The target is a toxin of the PemK/MazF family, from a type II toxin-antitoxin system of Clostridium perfringens. The site, approached here by a nanobody, spans several strands, a short stretch of helix and the adjoining loop.

Target sequence: MARKIDTRFKRGDVLLIDLGQEVKGSEQKGKRPCVVISNNRGNGFSPVLTVLSITSQQKAAIPTHVEIEKSLENGLTYDKSLVLAEQVRTISKERVIRKFGTLSEDDMQKVDKAIMKSLFN

Starting nanobody: QVQLAETGGGLVQPGGARTLSCAASESIDSFNAMGWYRQAPGKPRELVAEIVRSGDTNYGDSLKGRFTISRDNAANTVNLQMNNLAPEDTALYYCNALQVGPGGVVNYWGQGTQVTVSS

This is the structural model for those sequences.
């Protein structure tokens, strides 16, 4: 049987995702914008995505928080939002509600650096 | 407090056309998505069309091709062009706006405008 490549989701896409209600502590919950960080080979074939949460809440300036300005291309509406590189989640594609847009290459480079700081020494 | 106001409803003959308009009390650029839903008597509310801030659109399964959603930033409205209307399109049509804020997702709804296609 031929396996179809799923082209809906690419690295850098900003998605509204239902993270669910059963979370603990400082974990993000509910319906939140997230950015896809899994690579496009996996995005095409896997039933899951790896994402980082995005928040418009004001938070401490630390190396794992990436400031993103709104644009038509990314679909965010707050002047400034934070990508939380420490809030890595693997989620089913079934949890995706809507695609808002895509982060710029420049912003994704900042996200890549924050992931390195969050997950590596 | 966001308010949405629908206009353009009314009685229409089968095969006819209608444009619904939704005016918002704040800039439509402040919403992540806006759209139209409808509810016929005894049926659940269903998606008709939506448009996200980036300009991408999504339509209900059986409605694409007859209905077109567009954004008019100058008028600060989101419009639904409905063509070739049939009695099954009779419903209360609601404008919806979705906004992601610090506390989560908020959905705003208009009061609805009735579209009635004569049988």
């Amino acid at each position: 049987m031929a396996r179809k490549i799923d082209t809906r989701f690419k690295r850098g896409d900003v998605l509204l995702i239902d993270l669910g209600q059963e979370v603990k502590g400082s974990e993000q919950k509910g319906k939140r914008p997230c950015v896809v960080i899994s690579n496009n080979r996996g995005n095409g074939f896997s039933p899951v995505l790896t994402v980082l949460s995005i928040t418009s809440q004001q938070k401490a300036a630390i190396p794992t928080h990436v400031e993103i300005e709104k644009s038509l291309e990314n679909g965010l509406t707050y002047d400034k939002s934070l990508v939380l590189a420490e809030q890595v989640r693997t989620i089913s594609k079934e949890r995706v509600i809507r695609k808002f847009g895509t982060l710029s290459e420049d912003d994704m480079q900042k996200v890549d650096k924050a992931i390195m700081k969050s997950l590596f020494n | 407090q966001v308010q949405l106001a629908e206009t353009g409803g009314g009685l229409v003959q089968p095969g006819g056309a209608r444009t619904l308009s939704c005016a918002a009390s704040e800039s439509i650029d402040s919403f992540n998505a806006m759209g139209w839903y409808r509810q016929a008597p005894g049926k659940p509310r269903e998606l008709v069309a939506e448009i996200v801030r980036s300009g991408d659109t999504n339509y209900g399964d059986s409605l694409k091709g007859r209905f077109t959603i567009s954004r008019d930033n100058a008028a600060n409205t989101v419009n639904l062009q409905m063509n070739n209307l049939a009695p099954e399109d009779t419903a209360l049509y609601y404008c919806n706006a979705l906004q992601v804020g610090p506390g989560g997702v908020v959905n705003y709804w208009g009061q609805g405008t009735q579209v009635t296609v004569s049988s």

Numbering is sequential along each chain, not by an antibody scheme. Every structure and every change in binding described here is a prediction, not a measurement. Each design is made from the current lead, initially the starting nanobody, and compared with it.

The first design makes the replacement S30F in CDR1, where serine only grazes the target's Thr77. It scores level with the lead. The ring makes equally little contact, and the binder's Val52 slips off the target's Arg98.

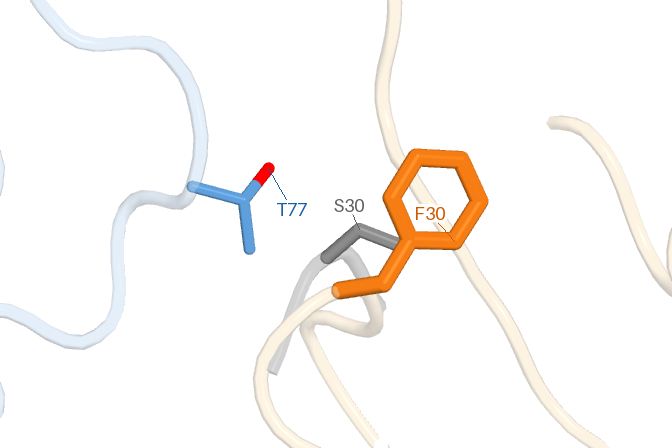
S30F beside the target's Thr77, with the old side chain gray, the new one orange and target residues blue. Only one of the repeated predictions is pictured each time, with dashes for its possible hydrogen bonds; the discussion ignores those that don't recur across predictions.

V105W replaces a CDR3 valine that rests against the target's Leu16 and Lys31. The predicted loss is large. The nanobody can no longer be placed reliably, perhaps because tryptophan overfills the space.

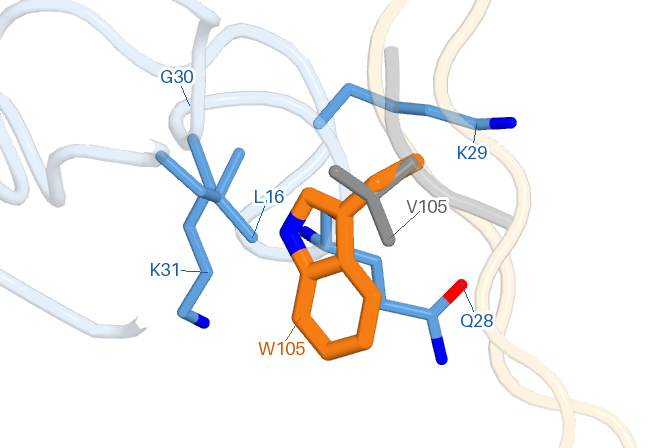
V105W with the target's Leu16 and Gln28 through Lys31.

G104R adds a side chain to a CDR3 glycine that brushes the target's Arg32. The prediction is essentially unchanged. The new arginine finds no lasting partner, although the binder's Arg53 no longer lies near the target's Lys70.

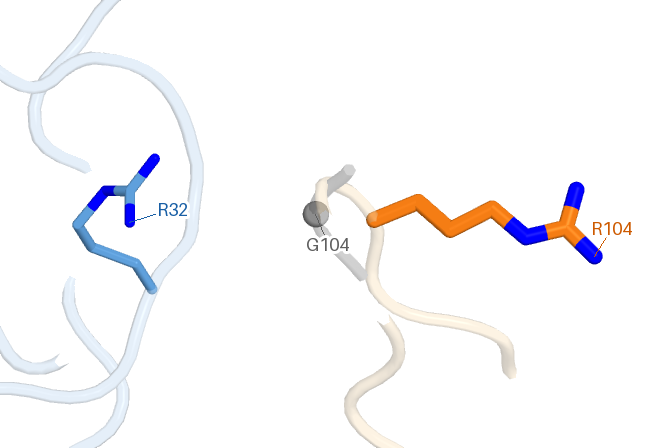
G104R and the target's Arg32.

G104V puts valine at that same lightly touching position. This is expected to hurt, and the binding geometry becomes uncertain. Since the larger arginine is tolerated, the trouble may be valine's branching close to the backbone.

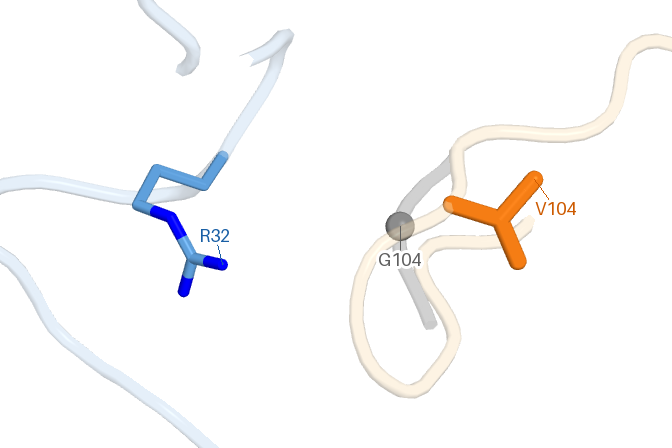
G104V and the target's Arg32.

In CDR1, N32L replaces an asparagine that hydrogen-bonds to the backbone of the target's Gly75 and lies against its Phe100. The design scores below the lead. No dependable arrangement emerges, plausibly because leucine cannot supply that hydrogen bond.

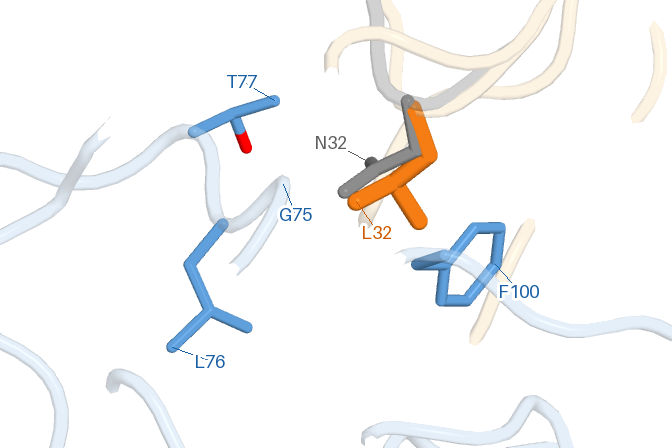
N32L with the target's Gly75, Leu76, Thr77 and Phe100.

G103F changes a CDR3 glycine that has no consistent contact with the target. The outcome is a predicted tie. The ring just reaches the target's Gln57, while the binder's Pro102 leaves the target's Tyr78, so little seems gained overall.

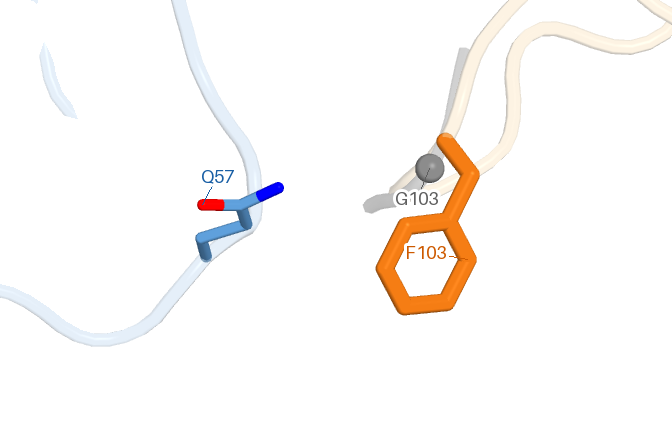
G103F near the target's Gln57.

E50Q alters a CDR2 glutamate that lies against the target's Arg98 and forms a salt bridge with it. This is expected to hurt badly, leaving no well-defined complex. Glutamine has nearly the same shape but no charge, which points to the salt bridge as an anchor.

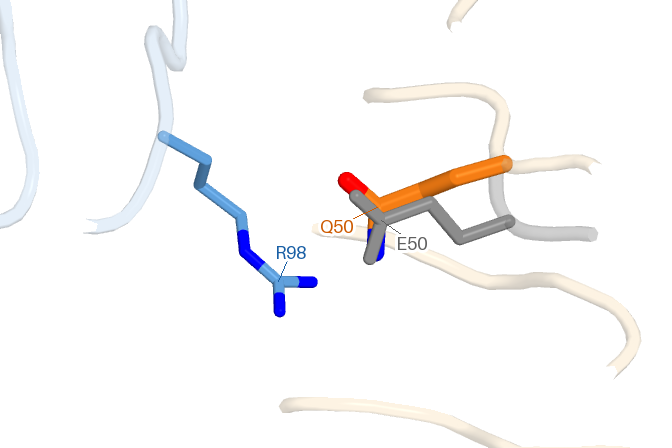
E50Q and the target's Arg98.

R53L replaces a CDR2 arginine with several interactions. It hydrogen-bonds to the backbone of the target's Ser71 and Leu76, contacts Leu72 and Gly75, and sits near the similarly charged Lys70. The result is a predicted gain, and this design becomes the lead. Leucine keeps the Leu72 and Gly75 contacts without the hydrogen bonds, and the binder's Val52 leaves the target's Arg98. A nonpolar side chain probably suits this patch. Removing repulsion may contribute, though the approach to Lys70 also vanishes with G104R, to no benefit.

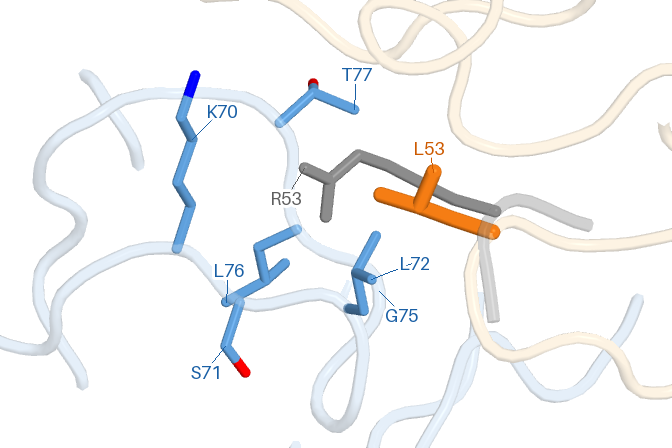
R53L with the target's Lys70, Ser71, Leu72, Gly75, Leu76 and Thr77.

D29T changes a CDR1 aspartate that skims the target's Thr77. It scores about the same as the lead. Threonine is just as peripheral, suggesting that the charge matters little here.

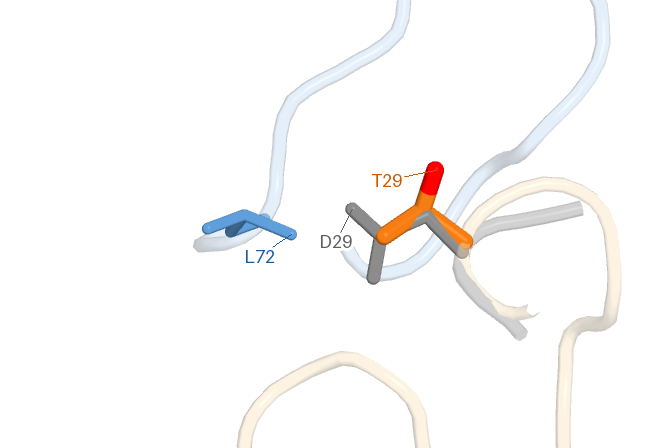
D29T shown with the target's Leu72.

V52Y and L53V come together in CDR2, where Val52 now contacts the target's Phe100 and Leu53 covers its Leu72 and Gly75. The pair brings a predicted loss. Tyr52 reaches both Arg98 and Phe100, and the binder's Gly101 gains a backbone hydrogen bond to the target's Arg32, but Val53 keeps only Gly75. Crowding by tyrosine or the lost Leu72 contact could be responsible, and the two cannot be separated.

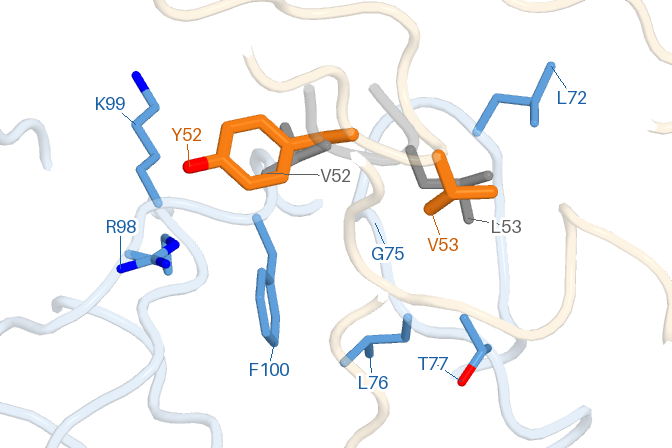
V52Y and L53V with the target's Leu72, Gly75 to Thr77, and Arg98 to Phe100.

D56I replaces a CDR2 aspartate in marginal contact with the target's Lys99. It is expected to help and is carried forward. Isoleucine settles against the lysine, probably along the hydrocarbon stem below its charged tip. A basic target residue does not always call for an acidic partner.

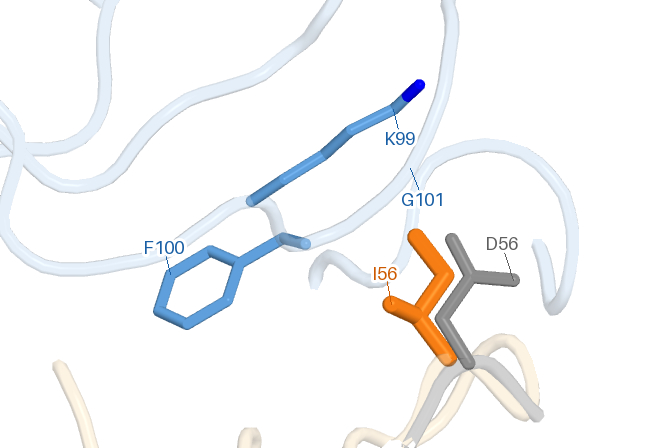
D56I with the target's Lys99, Phe100 and Gly101.

The next design combines N32W and L98E. The binder's Asn32 bonds to the target's Gly75 backbone and touches Phe100, while Leu98 in CDR3 lies against the target's Leu16 and Phe100. The design scores far below the lead and has no trustworthy placement. Losing the hydrogen bond, adding bulk and putting a charge on a nonpolar patch are all plausible causes, so neither replacement takes the blame alone.

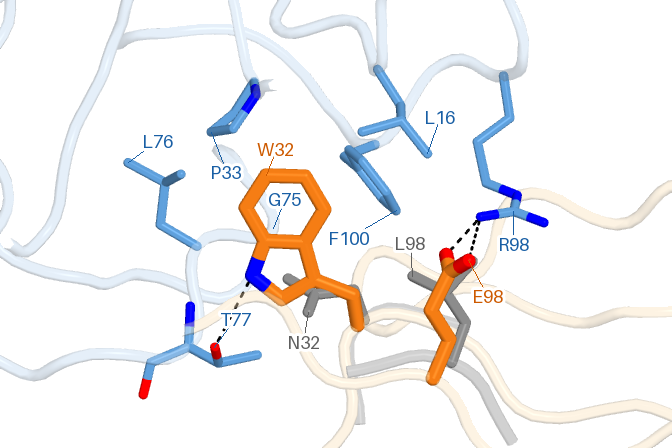
N32W and L98E with target residues including Leu16, Gly75 and Phe100.

G101P replaces a CDR3 glycine whose backbone hydrogen-bonds to the target's Arg32. No real change is predicted. Proline keeps that bond, and the binder's Val52 and Val100 pick up the target's Arg98 and Leu16, respectively. The binder's Pro102 trades its hydrogen bond to the target's Gln57 for simple contact. These shifts appear to cancel.

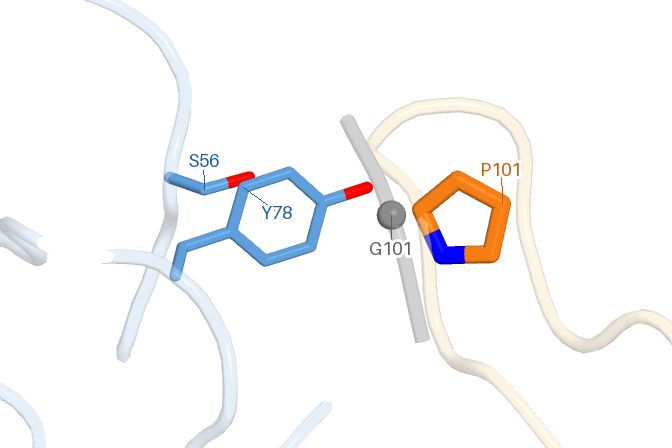
G101P with the target's Ser56 and Tyr78.

I56N swaps the isoleucine lying along the target's Lys99 for asparagine. This is expected to hurt. Like the original aspartate, asparagine hardly meets the lysine, supporting the idea that nonpolar surface is what counts here.

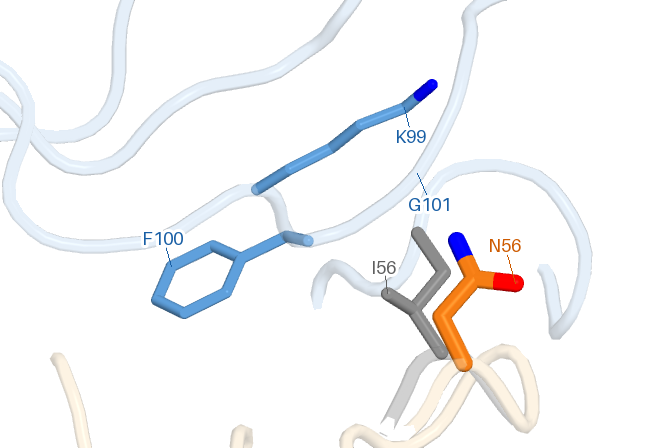
I56N with the target's Lys99, Phe100 and Gly101.

D29L and A33I both change CDR1. In the current lead, Asp29 grazes the target's Thr77 and Ala33 only just reaches its Arg98. The design scores above the lead and takes its place, with both replacements kept. Leu29 remains peripheral, whereas Ile33 fits against Arg98 and Phe100. That makes isoleucine the likelier source of the gain, though neither replacement is tested alone.

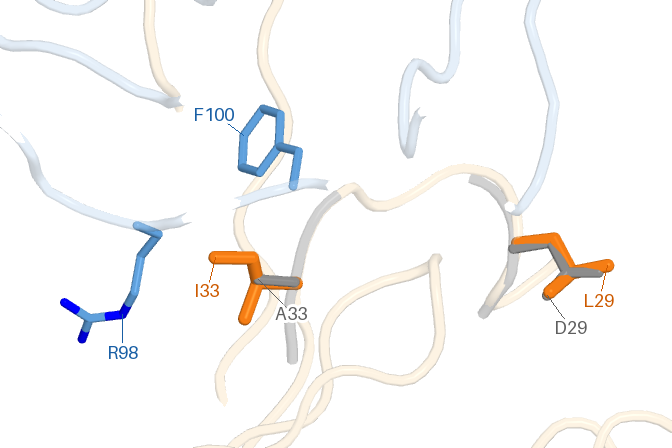
D29L and A33I with the target's Arg98 and Phe100.

V52A trims the CDR2 valine touching the target's Phe100. It yields a predicted gain and becomes the current lead. Alanine retains the contact, and the binder's Leu98 regains its own contact with Phe100. The smaller side chain may let its neighbors settle more closely around the ring.

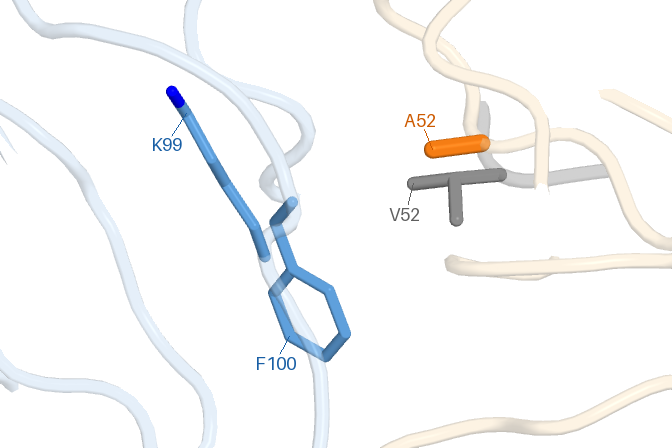
V52A with the target's Lys99 and Phe100.

I33N replaces the CDR1 isoleucine that spans the target's Arg98 and Phe100. It scores below the lead. Asparagine keeps Arg98 but loses Phe100, and the binder's Glu50 no longer fits as snugly against Arg98. A polar group of similar size seems a poor substitute beside the aromatic ring.

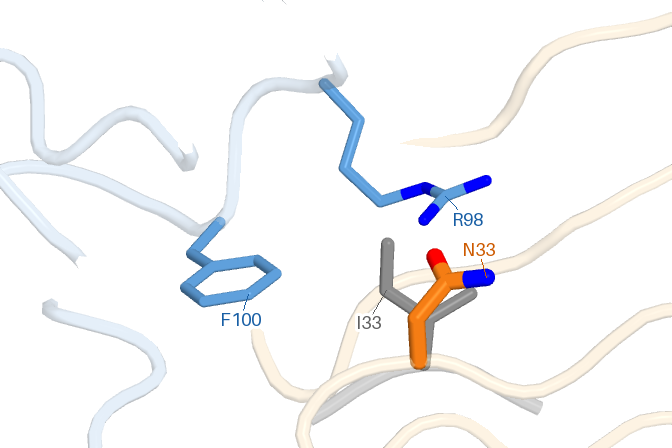
I33N with the target's Arg98 and Phe100.

The best design overall is the one produced by V52A, carrying D29L, A33I, V52A, R53L and D56I. It scores far above the starting nanobody, and its interface is predicted with confidence.

Final nanobody: QVQLAETGGGLVQPGGARTLSCAASESILSFNIMGWYRQAPGKPRELVAEIALSGITNYGDSLKGRFTISRDNAANTVNLQMNNLAPEDTALYYCNALQVGPGGVVNYWGQGTQVTVSS

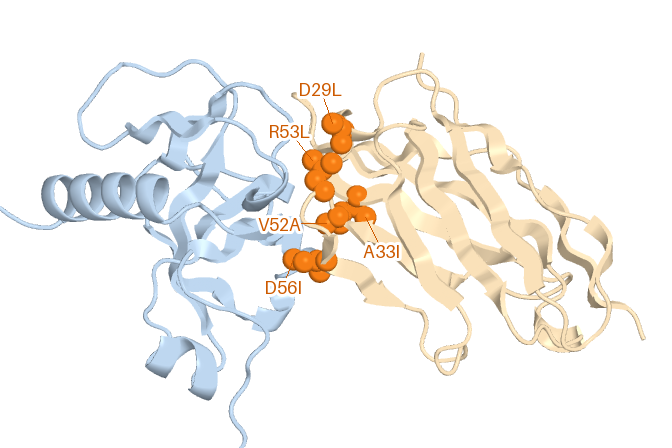
The whole final complex, with the target pale blue, the binder pale orange and side chains that differ from the start as orange spheres.

The predictions favor a mostly nonpolar surface built around the target's Phe100, which meets the binder's Asn32, Ile33, Ala52, Leu98 and Val100. Position 33 suits a substantial hydrophobic side chain and position 52 a small one. Around this center, the binder's Leu53 covers the target's Leu72 and Gly75, Ile56 lies along Lys99, Leu98 and Val105 meet Leu16, and Val100 reaches Pro33.

The predictions also favor keeping a few polar anchors: the binder's Glu50 for its salt bridge to the target's Arg98, and Asn32 for its hydrogen bond to the Gly75 backbone. The binder's Ser54 bonds to the backbone of the target's Leu72 and Phe100, though no replacement tests it. Binder positions 29, 30, 101 and 103 show little sign of offering a gain. The changes to avoid, by these predictions, are neutralizing Glu50, replacing Asn32 with a hydrophobic residue, putting small polar side chains at 33 or 56, and placing valine at 104 or tryptophan at 105.